An antibody Fv against a bacterial Fido domain

The surface this binder covered was mostly helical, with leucines, a phenylalanine and several acidic side chains, bordered by a loop and the N-terminal tail. It belonged to a bacterial Fido domain-containing protein.

The target sequence: MSPRFLSLAEVLEFHEDLLRSFGGKPGIRDLALLESAVVMPQSGSGQEYFHEFPFGMAAAYAYHIAQNHAFVDGNKRTALATALVFLEINGHPVLGGEAELEAATRRVASGKLDKDGFASILEKTYKLCKGGT

The starting antibody: VH: DVQLQESGPSLVKPSQTLSLTCSVTGDSITNNALSWIRKFPGNRLEYMGYVHFLGVKIYNPSLKSRISITRDTSKNQYYLDLNSVTTEDTATYYCANTIRDYWGQGTLVTVSA VL: DIVLTQSPATLSVTPGNSVSLSCRASQSIGQFLHWYQQKSHESPRLLIKFTSQSVSGIPSRFSGSGSGTDFTLSINSVETEDFGMYFCQQVYELPLTFGGGTKLEIK

A model of the two together, with the target as the first chain:
């Protein structure tokens, strides 16, 4: 199954919506860092991606958006939302675990959790919640 | 079992706001997402938008200036507001968790003077 | 927005015969297409996800195939309970969009 990647335009739409819902100052602090963060999940060599589909790629979105501080406000919310939307559109919806995921995102932003650690948390949360009813 | 049920007025006048509620029983909405979908006369389906459990909202661009989708986790409810309606907004409105394939029964809203 | 074109608009069939319903996308969507059934006075019901993946509780006479821009829902040995509307939905790009539907009716 070929990955469906999110574009810069889509990530910007998520950011705008989150600011409308939760507040914060609009603006992009560093466009080059934002563009880098958005393309990082699909980076690779030859016909191989550097990040594993789907959780490694999802974690790459969250890590680079949260770490780069490319937006004035809303970096953490946009980082997590982008990762979860990527998983959802690629058939791996995370159906719960909000508190754990928000805590993990804060740890990424503060430099206390790396990309592989976040990928593991996403995968664990997906597996724990996918049969939920 | 999880159940979704739409409620609200069946008749709305042009230029008013259409307001609907989706009540959820059998599961908490805290960790779920919900979509609003409408079916026009003539069987055309339109995806209106959704709200994710993190608060991300995605709206169909054709509706973005008029639509608001919100939730209240303490009441286990989702809400749809559609402003400035016209007769072209006459449709059956569904709330749905499309990931788990749970749909409400639908509610017909007629927009007429 | 990605436009999905379903054909035919109406398909008349005698129960026991097999049918194929077409859905064509305005651009490549990979395998990111779902099929829904909606019977009279009912809500939509997911039949097939991601082009060809089965859904629990759906009879095996329903199957899906295709990729890219051309997709097919096949119903082997149509039963009287199968009559109703069929919609494809692309889940590749936001906003999510539906096809115009195919009405399956008794001949």
């Amino acid at each position: 199954m070929s990955p469906r990647f999110l574009s810069l335009a889509e990530v910007l739409e998520f950011h705008e919506d989150l600011l409308r819902s939760f507040g914060g100052k609009p603006g992009i602090r560093d466009l080059a860092l934002l563009e880098s963060a958005v393309v990082m999940p699909q980076s690779g060599s030859g016909q191989e991606y550097f990040h594993e589909f789907p959780f490694g790629m999802a974690a790459a979105y969250a890590y680079h958006i949260a770490q780069n501080h490319a937006f004035v406000d809303g970096n953490k919310r946009t980082a997590l939302a982008t990762a979860l939307v990527f998983l959802e559109i690629n058939g791996h919806p995370v159906l719960g675990g909000e508190a754990e995921l928000e805590a993990a995102t804060r740890r990424v932003a503060s430099g206390k959790l790396d990309k592989d650690g976040f990928a593991s948390i996403l995968e664990k949360t997906y597996k724990l919640c996918k049969g939920g009813t | 079992d999880v159940q979704l049920q739409e409620s609200g007025p069946s008749l709305v006048k042009p230029s008013q706001t259409l307001s609907l509620t989706c009540s959820v029983t059998g599961d908490s909405i805290t960790n779920n997402a919900l979509s609003w979908i409408r079916k026009f006369p003539g069987n055309r389906l339109e995806y209106m938008g959704y709200v994710h459990f993190l608060g991300v909202k995605i709206y169909n661009p054709s509706l973005k200036s008029r639509i608001s989708i919100t939730r209240d986790t303490s009441k286990n409810q989702y809400y749809l507001d559609l402003n400035s309606v016209t007769t072209e907004d006459t449709a059956t409105y569904y709330c749905a968790n499309t990931i788990r394939d749970y749909w409400g029964q639908g509610t017909l809203v007629t927009v007429s003077a | 927005d990605i436009v999905l074109t379903q054909s035919p608009a109406t398909l008349s069939v005698t129960p026991g015969n097999s049918v194929s319903l077409s859905c064509r996308a305005s651009q490549s969507i990979g395998q990111f297409l779902h099929w829904y059934q909606q019977k009279s006075h009912e809500s939509p019901r997911l039949l097939i996800k991601f082009t060809s993946q089965s859904v629990s509780g759906i009879p095996s006479r329903f199957s899906g195939s295709g990729s890219g821009t051309d997709f097919t829902l096949s119903i082997n040995s149509v039963e009287t309970e199968d009559f109703g509307m069929y919609f494809c939905q692309q889940v590749y790009e936001l906003p999510l969009t539906f096809g115009g539907g195919t009405k399956l009716e008794i001949k």

Every structure and every shift in binding here came from a computer model judging predicted interfaces, with nothing measured. Binder residues are marked HC or LC, for heavy or light chain, and numbered sequentially along each chain; unmarked residues are the target's. Each variant was built on the reference, the best design up to that point, and compared with it.

We began with HC V56S + LC F32S. HC Val56 had rested on Leu18, and LC Phe32 on Met1, Arg4 and Asn90. Here was the prediction: binding was sharply down. The model could not place the variant reliably. Serine is small and polar, so both sites probably lost nonpolar cover, though their shares could not be separated.

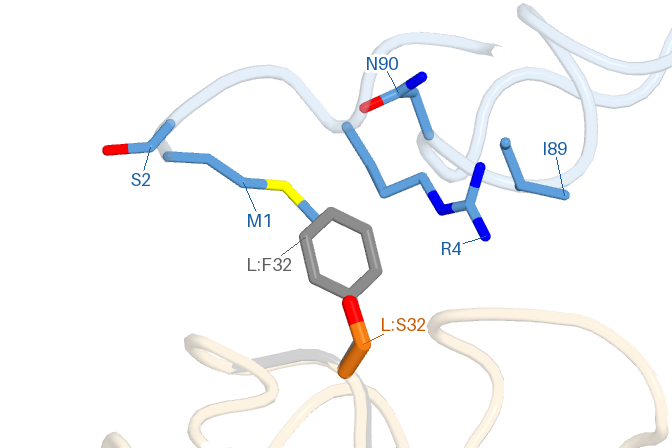
LC F32S, laid onto the earlier design's pose near Met1, Arg4 and Asn90, with the old side chain gray, the new one orange and target residues blue. Here and below, any dashes link polar atoms that lie close in one sampled model; some don't hold up in repeat predictions, and the text doesn't count them.

Next came HC F53Y + HC R100I. HC Phe53 had lain against Glu98, while HC Arg100 only grazed Leu95. Relative to the reference, the pair made the predicted interaction weaker. The pose was uncertain, leaving it open whether the added hydroxyl or the branched isoleucine mattered.

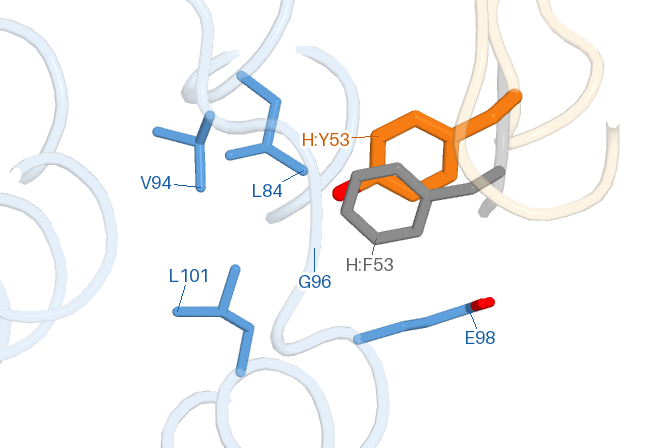
HC F53Y, with Leu84, Val94 and Glu98.

HC I99E replaced an isoleucine that sat against Glu88 and Pro93. The resulting complex was likely far looser than the reference. No dependable pose emerged, but a carboxylate beside Glu88 would be expected to repel it, and to make a poor partner for a proline ring.

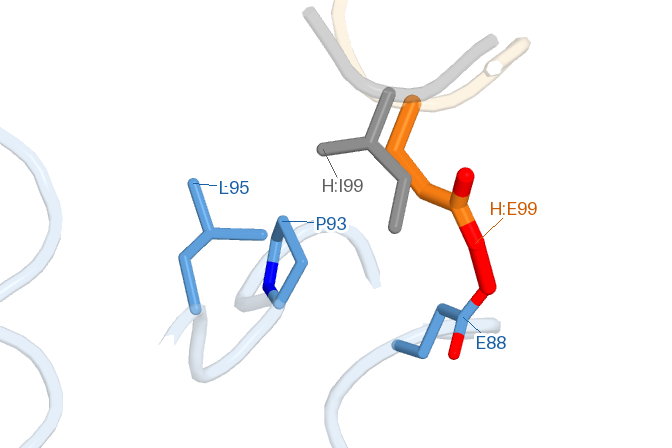
HC I99E, with Glu88, Pro93 and Leu95.

HC I99L + LC F32E revisited that isoleucine, along with the phenylalanine on Met1, Arg4 and Asn90. The computed verdict was a steep fall in binding. The binder's placement was again doubtful. Glutamate might have paired with Arg4, but any such benefit apparently failed to offset the lost ring, the reshaped HC side chain, or both.

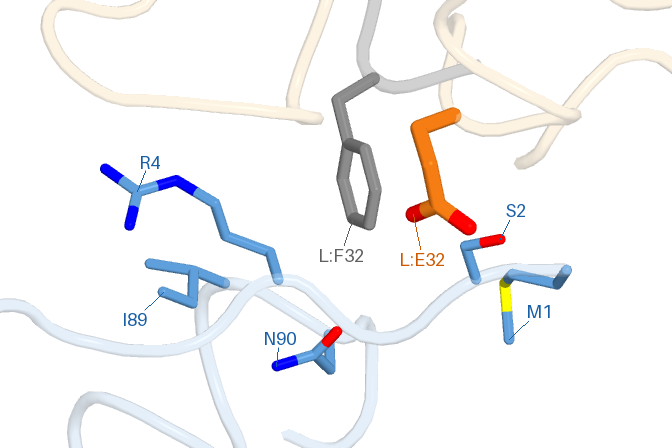
LC F32E, with Met1, Arg4 and Asn90.

In HC I58L + LC G30N, the isoleucine had touched Phe14, and the glycine had no lasting contact. Against the reference, the modelled interaction was stronger. HC Leu58 stayed on Phe14, and LC Asn30 reached Ser2. LC Gln31 also met Ser2, and HC Phe53 picked up Leu84. Covering more of the tail while keeping a nonpolar partner for Phe14 plausibly helped, though neither change was tested alone. Both were carried forward into the new reference.

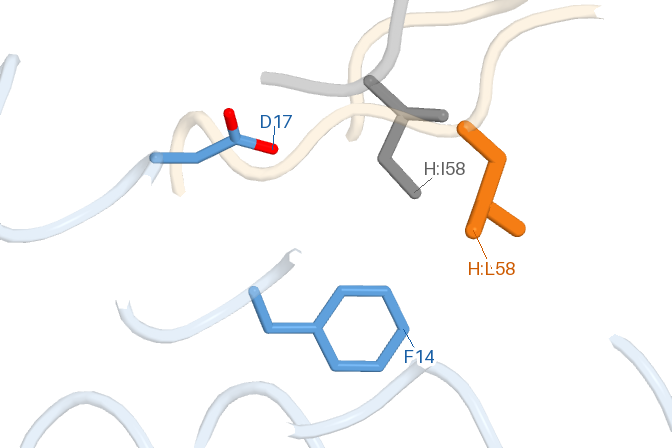
HC I58L, with Phe14 and Asp17.

HC L58N then changed only that leucine on Phe14. This complex was predicted to be much looser. The model found no trustworthy pose. Asparagine is close to leucine in size but ends in a polar amide, which suggests that Phe14 needed a greasy neighbour.

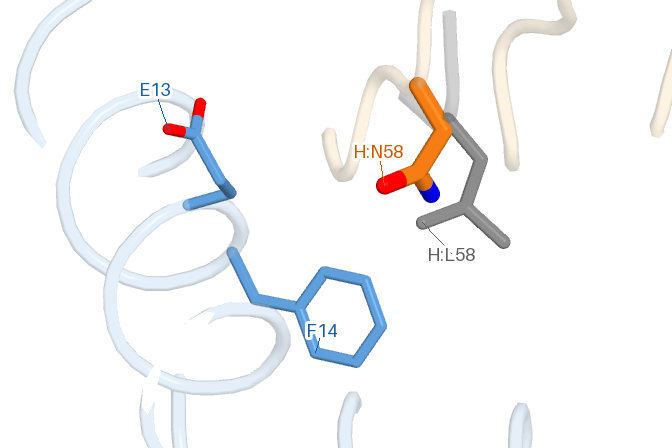
HC L58N, laid onto the earlier design's pose, with Glu13 and Phe14.

HC L54D took a leucine nestled among Leu80, Ala81, Leu84 and Glu98. The call from the model: binding was far down. The pose could not be settled. Aspartate would have to shed water to enter this largely nonpolar patch, only to meet a like charge on Glu98, a likely double penalty.

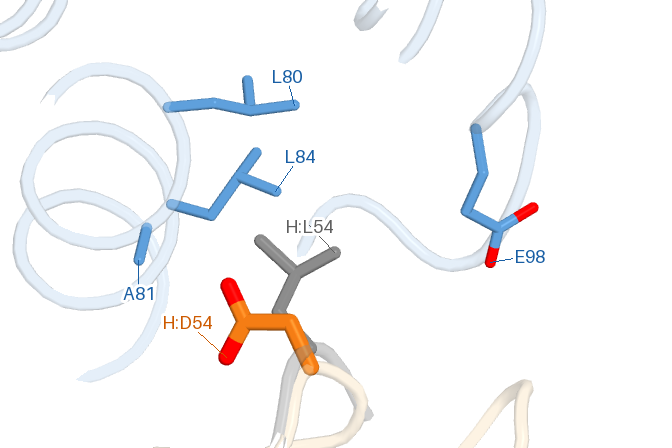
HC L54D, with Leu80, Ala81, Leu84 and Glu98.

HC T30I altered a threonine that just brushed Glu98. Compared with the reference, it made the predicted interaction much weaker. The isoleucine brushed Glu98 just as lightly, while across the interface LC Gln31 let go of Ser2. These small differences did not explain so large a loss.

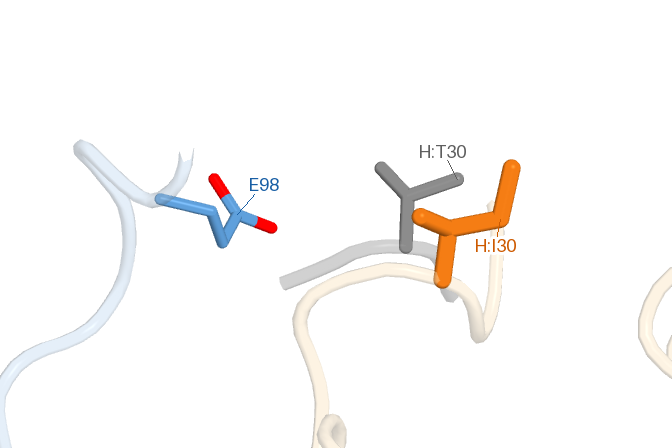
HC T30I, with Glu98.

Then came HC N31W + LC V91Y. The asparagine had lain on Gly96, and the valine had no regular partner on the target. The complex bearing both was likely far looser. Its geometry was uncertain. Either large ring could have crowded its surroundings, at the target's loop or within the antibody.

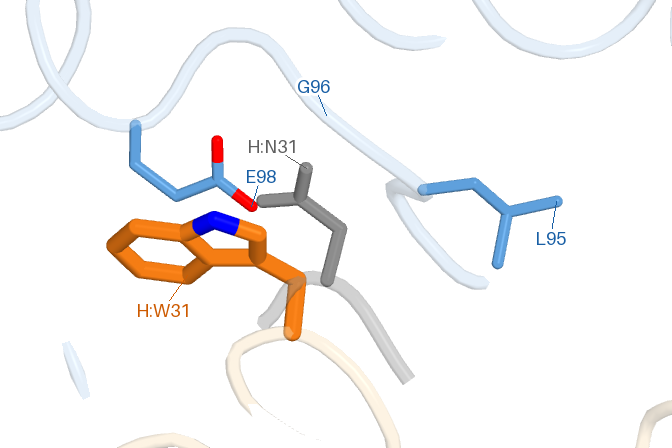
HC N31W, with Leu95, Gly96 and Glu98.

HC H52N + HC F53L changed two neighbours. In the reference, the histidine touched Leu84 and Val85 and hydrogen-bonded to Glu88, while the phenylalanine touched Leu84 and Glu98. Predicted binding dropped heavily. With no reliable pose to inspect, we could only infer that giving up both rings left Leu84 poorly covered and perhaps cost the hydrogen bond.

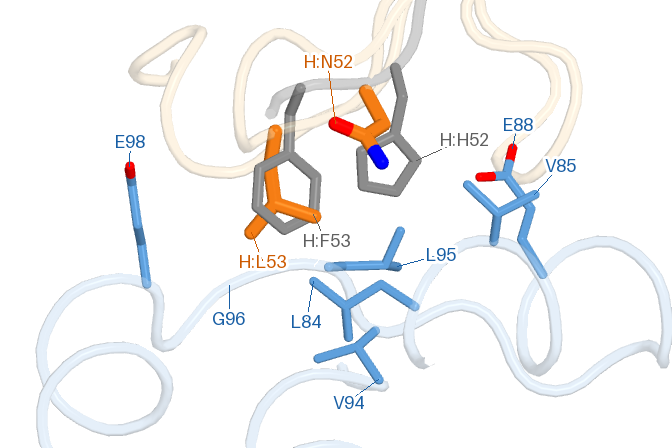
HC H52N + HC F53L, with Leu84, Val85, Glu88 and Glu98.

In HC Y50F + HC L58Y, the original tyrosine had skimmed Val85 and Glu88, and the leucine had rested on Phe14. Relative to the reference, the computed interaction was far weaker. The model could not dock this variant convincingly. Removing a hydroxyl near Glu88 may have hurt, as may forcing a bulky ring against Phe14.

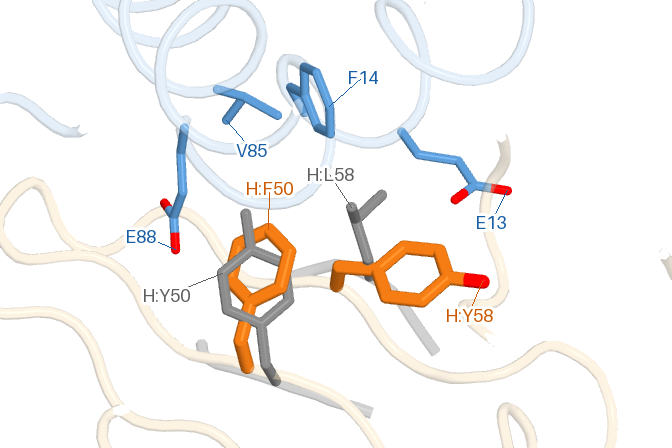
HC Y50F + HC L58Y, with Phe14, Val85 and Glu88.

HC A33S + HC I99P involved an alanine that scarcely reached Glu88 and the isoleucine on Glu88 and Pro93. This complex was likely tighter than the reference. HC Ser33 hydrogen-bonded to Glu88, HC Pro99 kept both of the isoleucine's partners, and HC Arg100 settled against Leu95. Meanwhile HC His52 lost its bond to Glu88, and LC Gln31 lost its hold on Ser2. A small hydroxyl suits a carboxylate, and proline may have stiffened the loop, but the credit could not be divided. This variant became the reference.

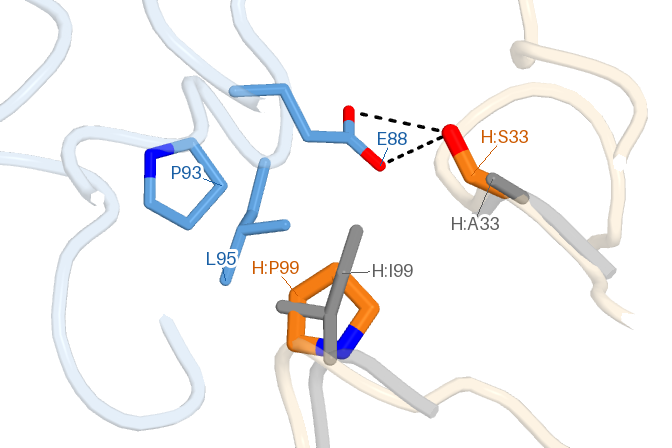
HC A33S + HC I99P, with Glu88, Pro93 and Leu95.

HC L58V + LC F50Y addressed the leucine on Phe14 and a phenylalanine lying on Asn90 and Gly91. Here was the prediction: binding was down by a wide margin. The pose remained in doubt. The shorter valine may have fallen short of Phe14, or the new hydroxyl may have fitted badly against the loop.

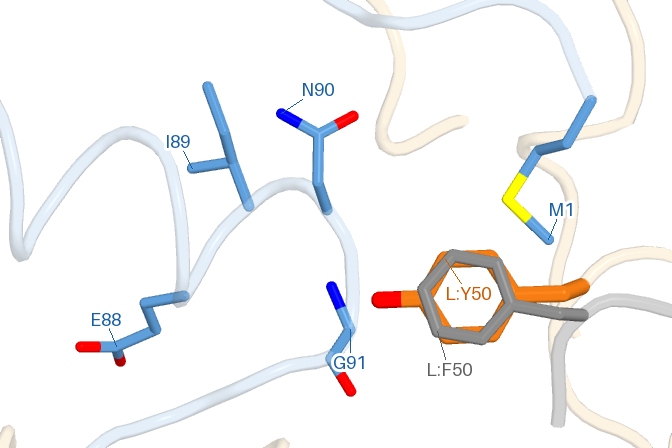
LC F50Y, with Met1, Asn90 and Gly91.

Next was HC F53T + HC R100K. The phenylalanine had touched Leu84 and Glu98, and the arginine had leaned on Leu95 and hydrogen-bonded to its backbone. Together the changes made the modelled interaction weaker. HC Thr53 held no consistent contact, and HC Lys100 touched Leu95 without the bond. The lost aromatic packing was a plausible cause, though it was not isolated.

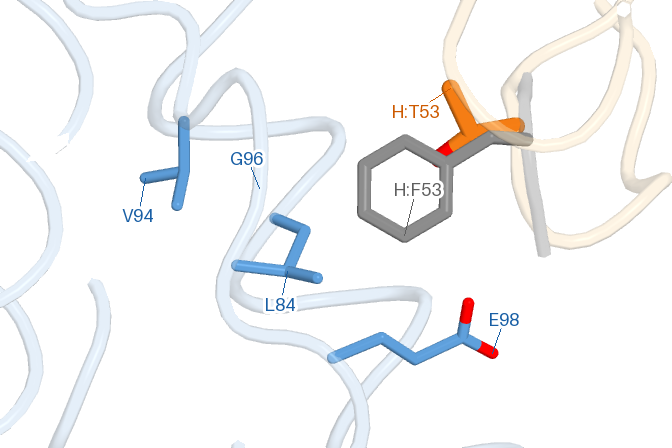
HC F53T, with Leu84, Val94 and Glu98.

HC R100G removed that same arginine side chain, with its packing and backbone bond to Leu95. The resulting complex was predicted to be tighter. Glycine made no stable contact, and HC Pro99 left Glu88 and Pro93. However, HC Tyr50 gained a hydrogen bond to Glu88, HC Thr98 moved against Glu88, and HC Leu58 reached Glu10. Perhaps having no side chain here let the binder settle closer to the helices, as isoleucine or lysine might not. The glycine was carried into the reference.

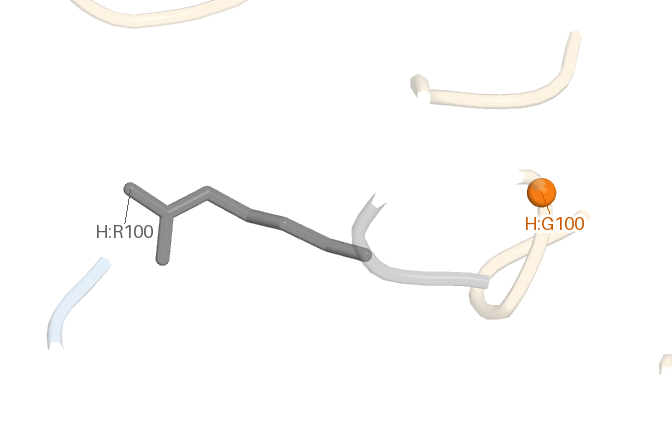
HC R100G, with the old binder laid onto the new pose and no target residue near enough to draw.

HC L34V + HC D101G changed two residues without any sustained target contact. The computed call was that binding was down. Neither replacement engaged the target, and LC Gln31 slipped off Met1. An indirect effect on loop support was possible, but the contacts offered little explanation.

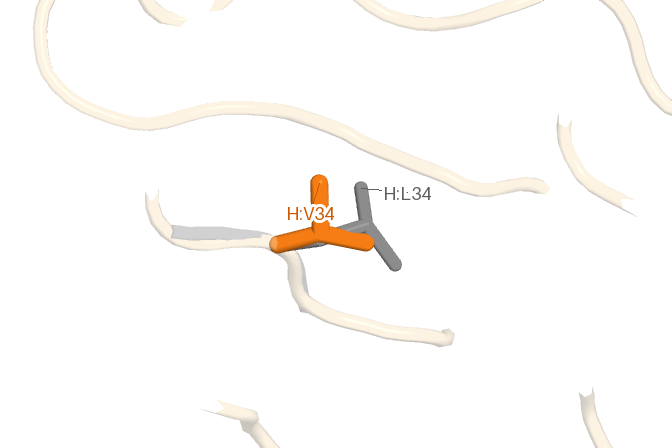
HC L34V, with no target residue close enough to draw.

The best design overall therefore carried HC A33S + HC I58L + HC I99P + HC R100G + LC G30N. It was predicted to bind far better than the start, with a confidently modelled interface.

Its sequence: VH: DVQLQESGPSLVKPSQTLSLTCSVTGDSITNNSLSWIRKFPGNRLEYMGYVHFLGVKLYNPSLKSRISITRDTSKNQYYLDLNSVTTEDTATYYCANTPGDYWGQGTLVTVSA VL: DIVLTQSPATLSVTPGNSVSLSCRASQSINQFLHWYQQKSHESPRLLIKFTSQSVSGIPSRFSGSGSGTDFTLSINSVETEDFGMYFCQQVYELPLTFGGGTKLEIK

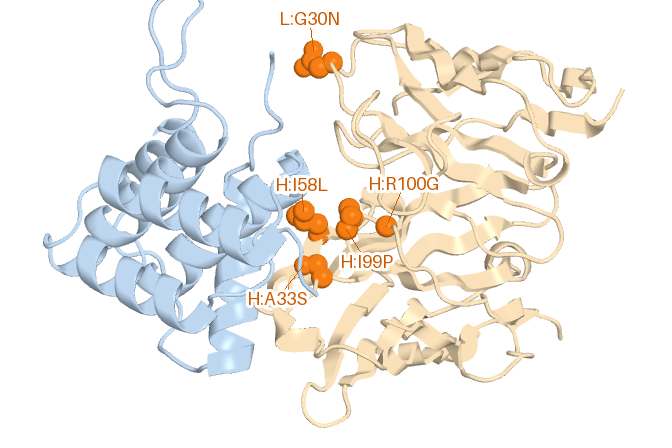
The whole final complex, with the target pale blue, the binder pale orange and side chains differing from the start as orange spheres.

So what did this target want? The predictions favored nonpolar side chains on its helices: HC Leu54 among Leu80, Ala81 and Leu84, HC Leu58 on Phe14, and HC Val56 across Phe14, Leu18 and Ala81. The first two had the clearest support, from single changes. Glu88 drew hydrogen-bond donors, with HC Ser33, HC Tyr50 and HC His52 all bonding to it in the final model, while HC Lys64 formed a salt bridge with Glu13.

Around the edges, the favored designs kept aromatic rings, HC Phe53 on Val94 and LC Phe32 and LC Phe50 on Asn90, with LC Asn30 reaching Ser2, although these were only ever changed in pairs. Glycine was preferred to arginine at HC position 100, even at the cost of direct contacts. The predictions argued against acids at HC positions 54 and 99, near the target's glutamates, against a polar amide facing Phe14, and, for unclear reasons, against isoleucine at HC position 30.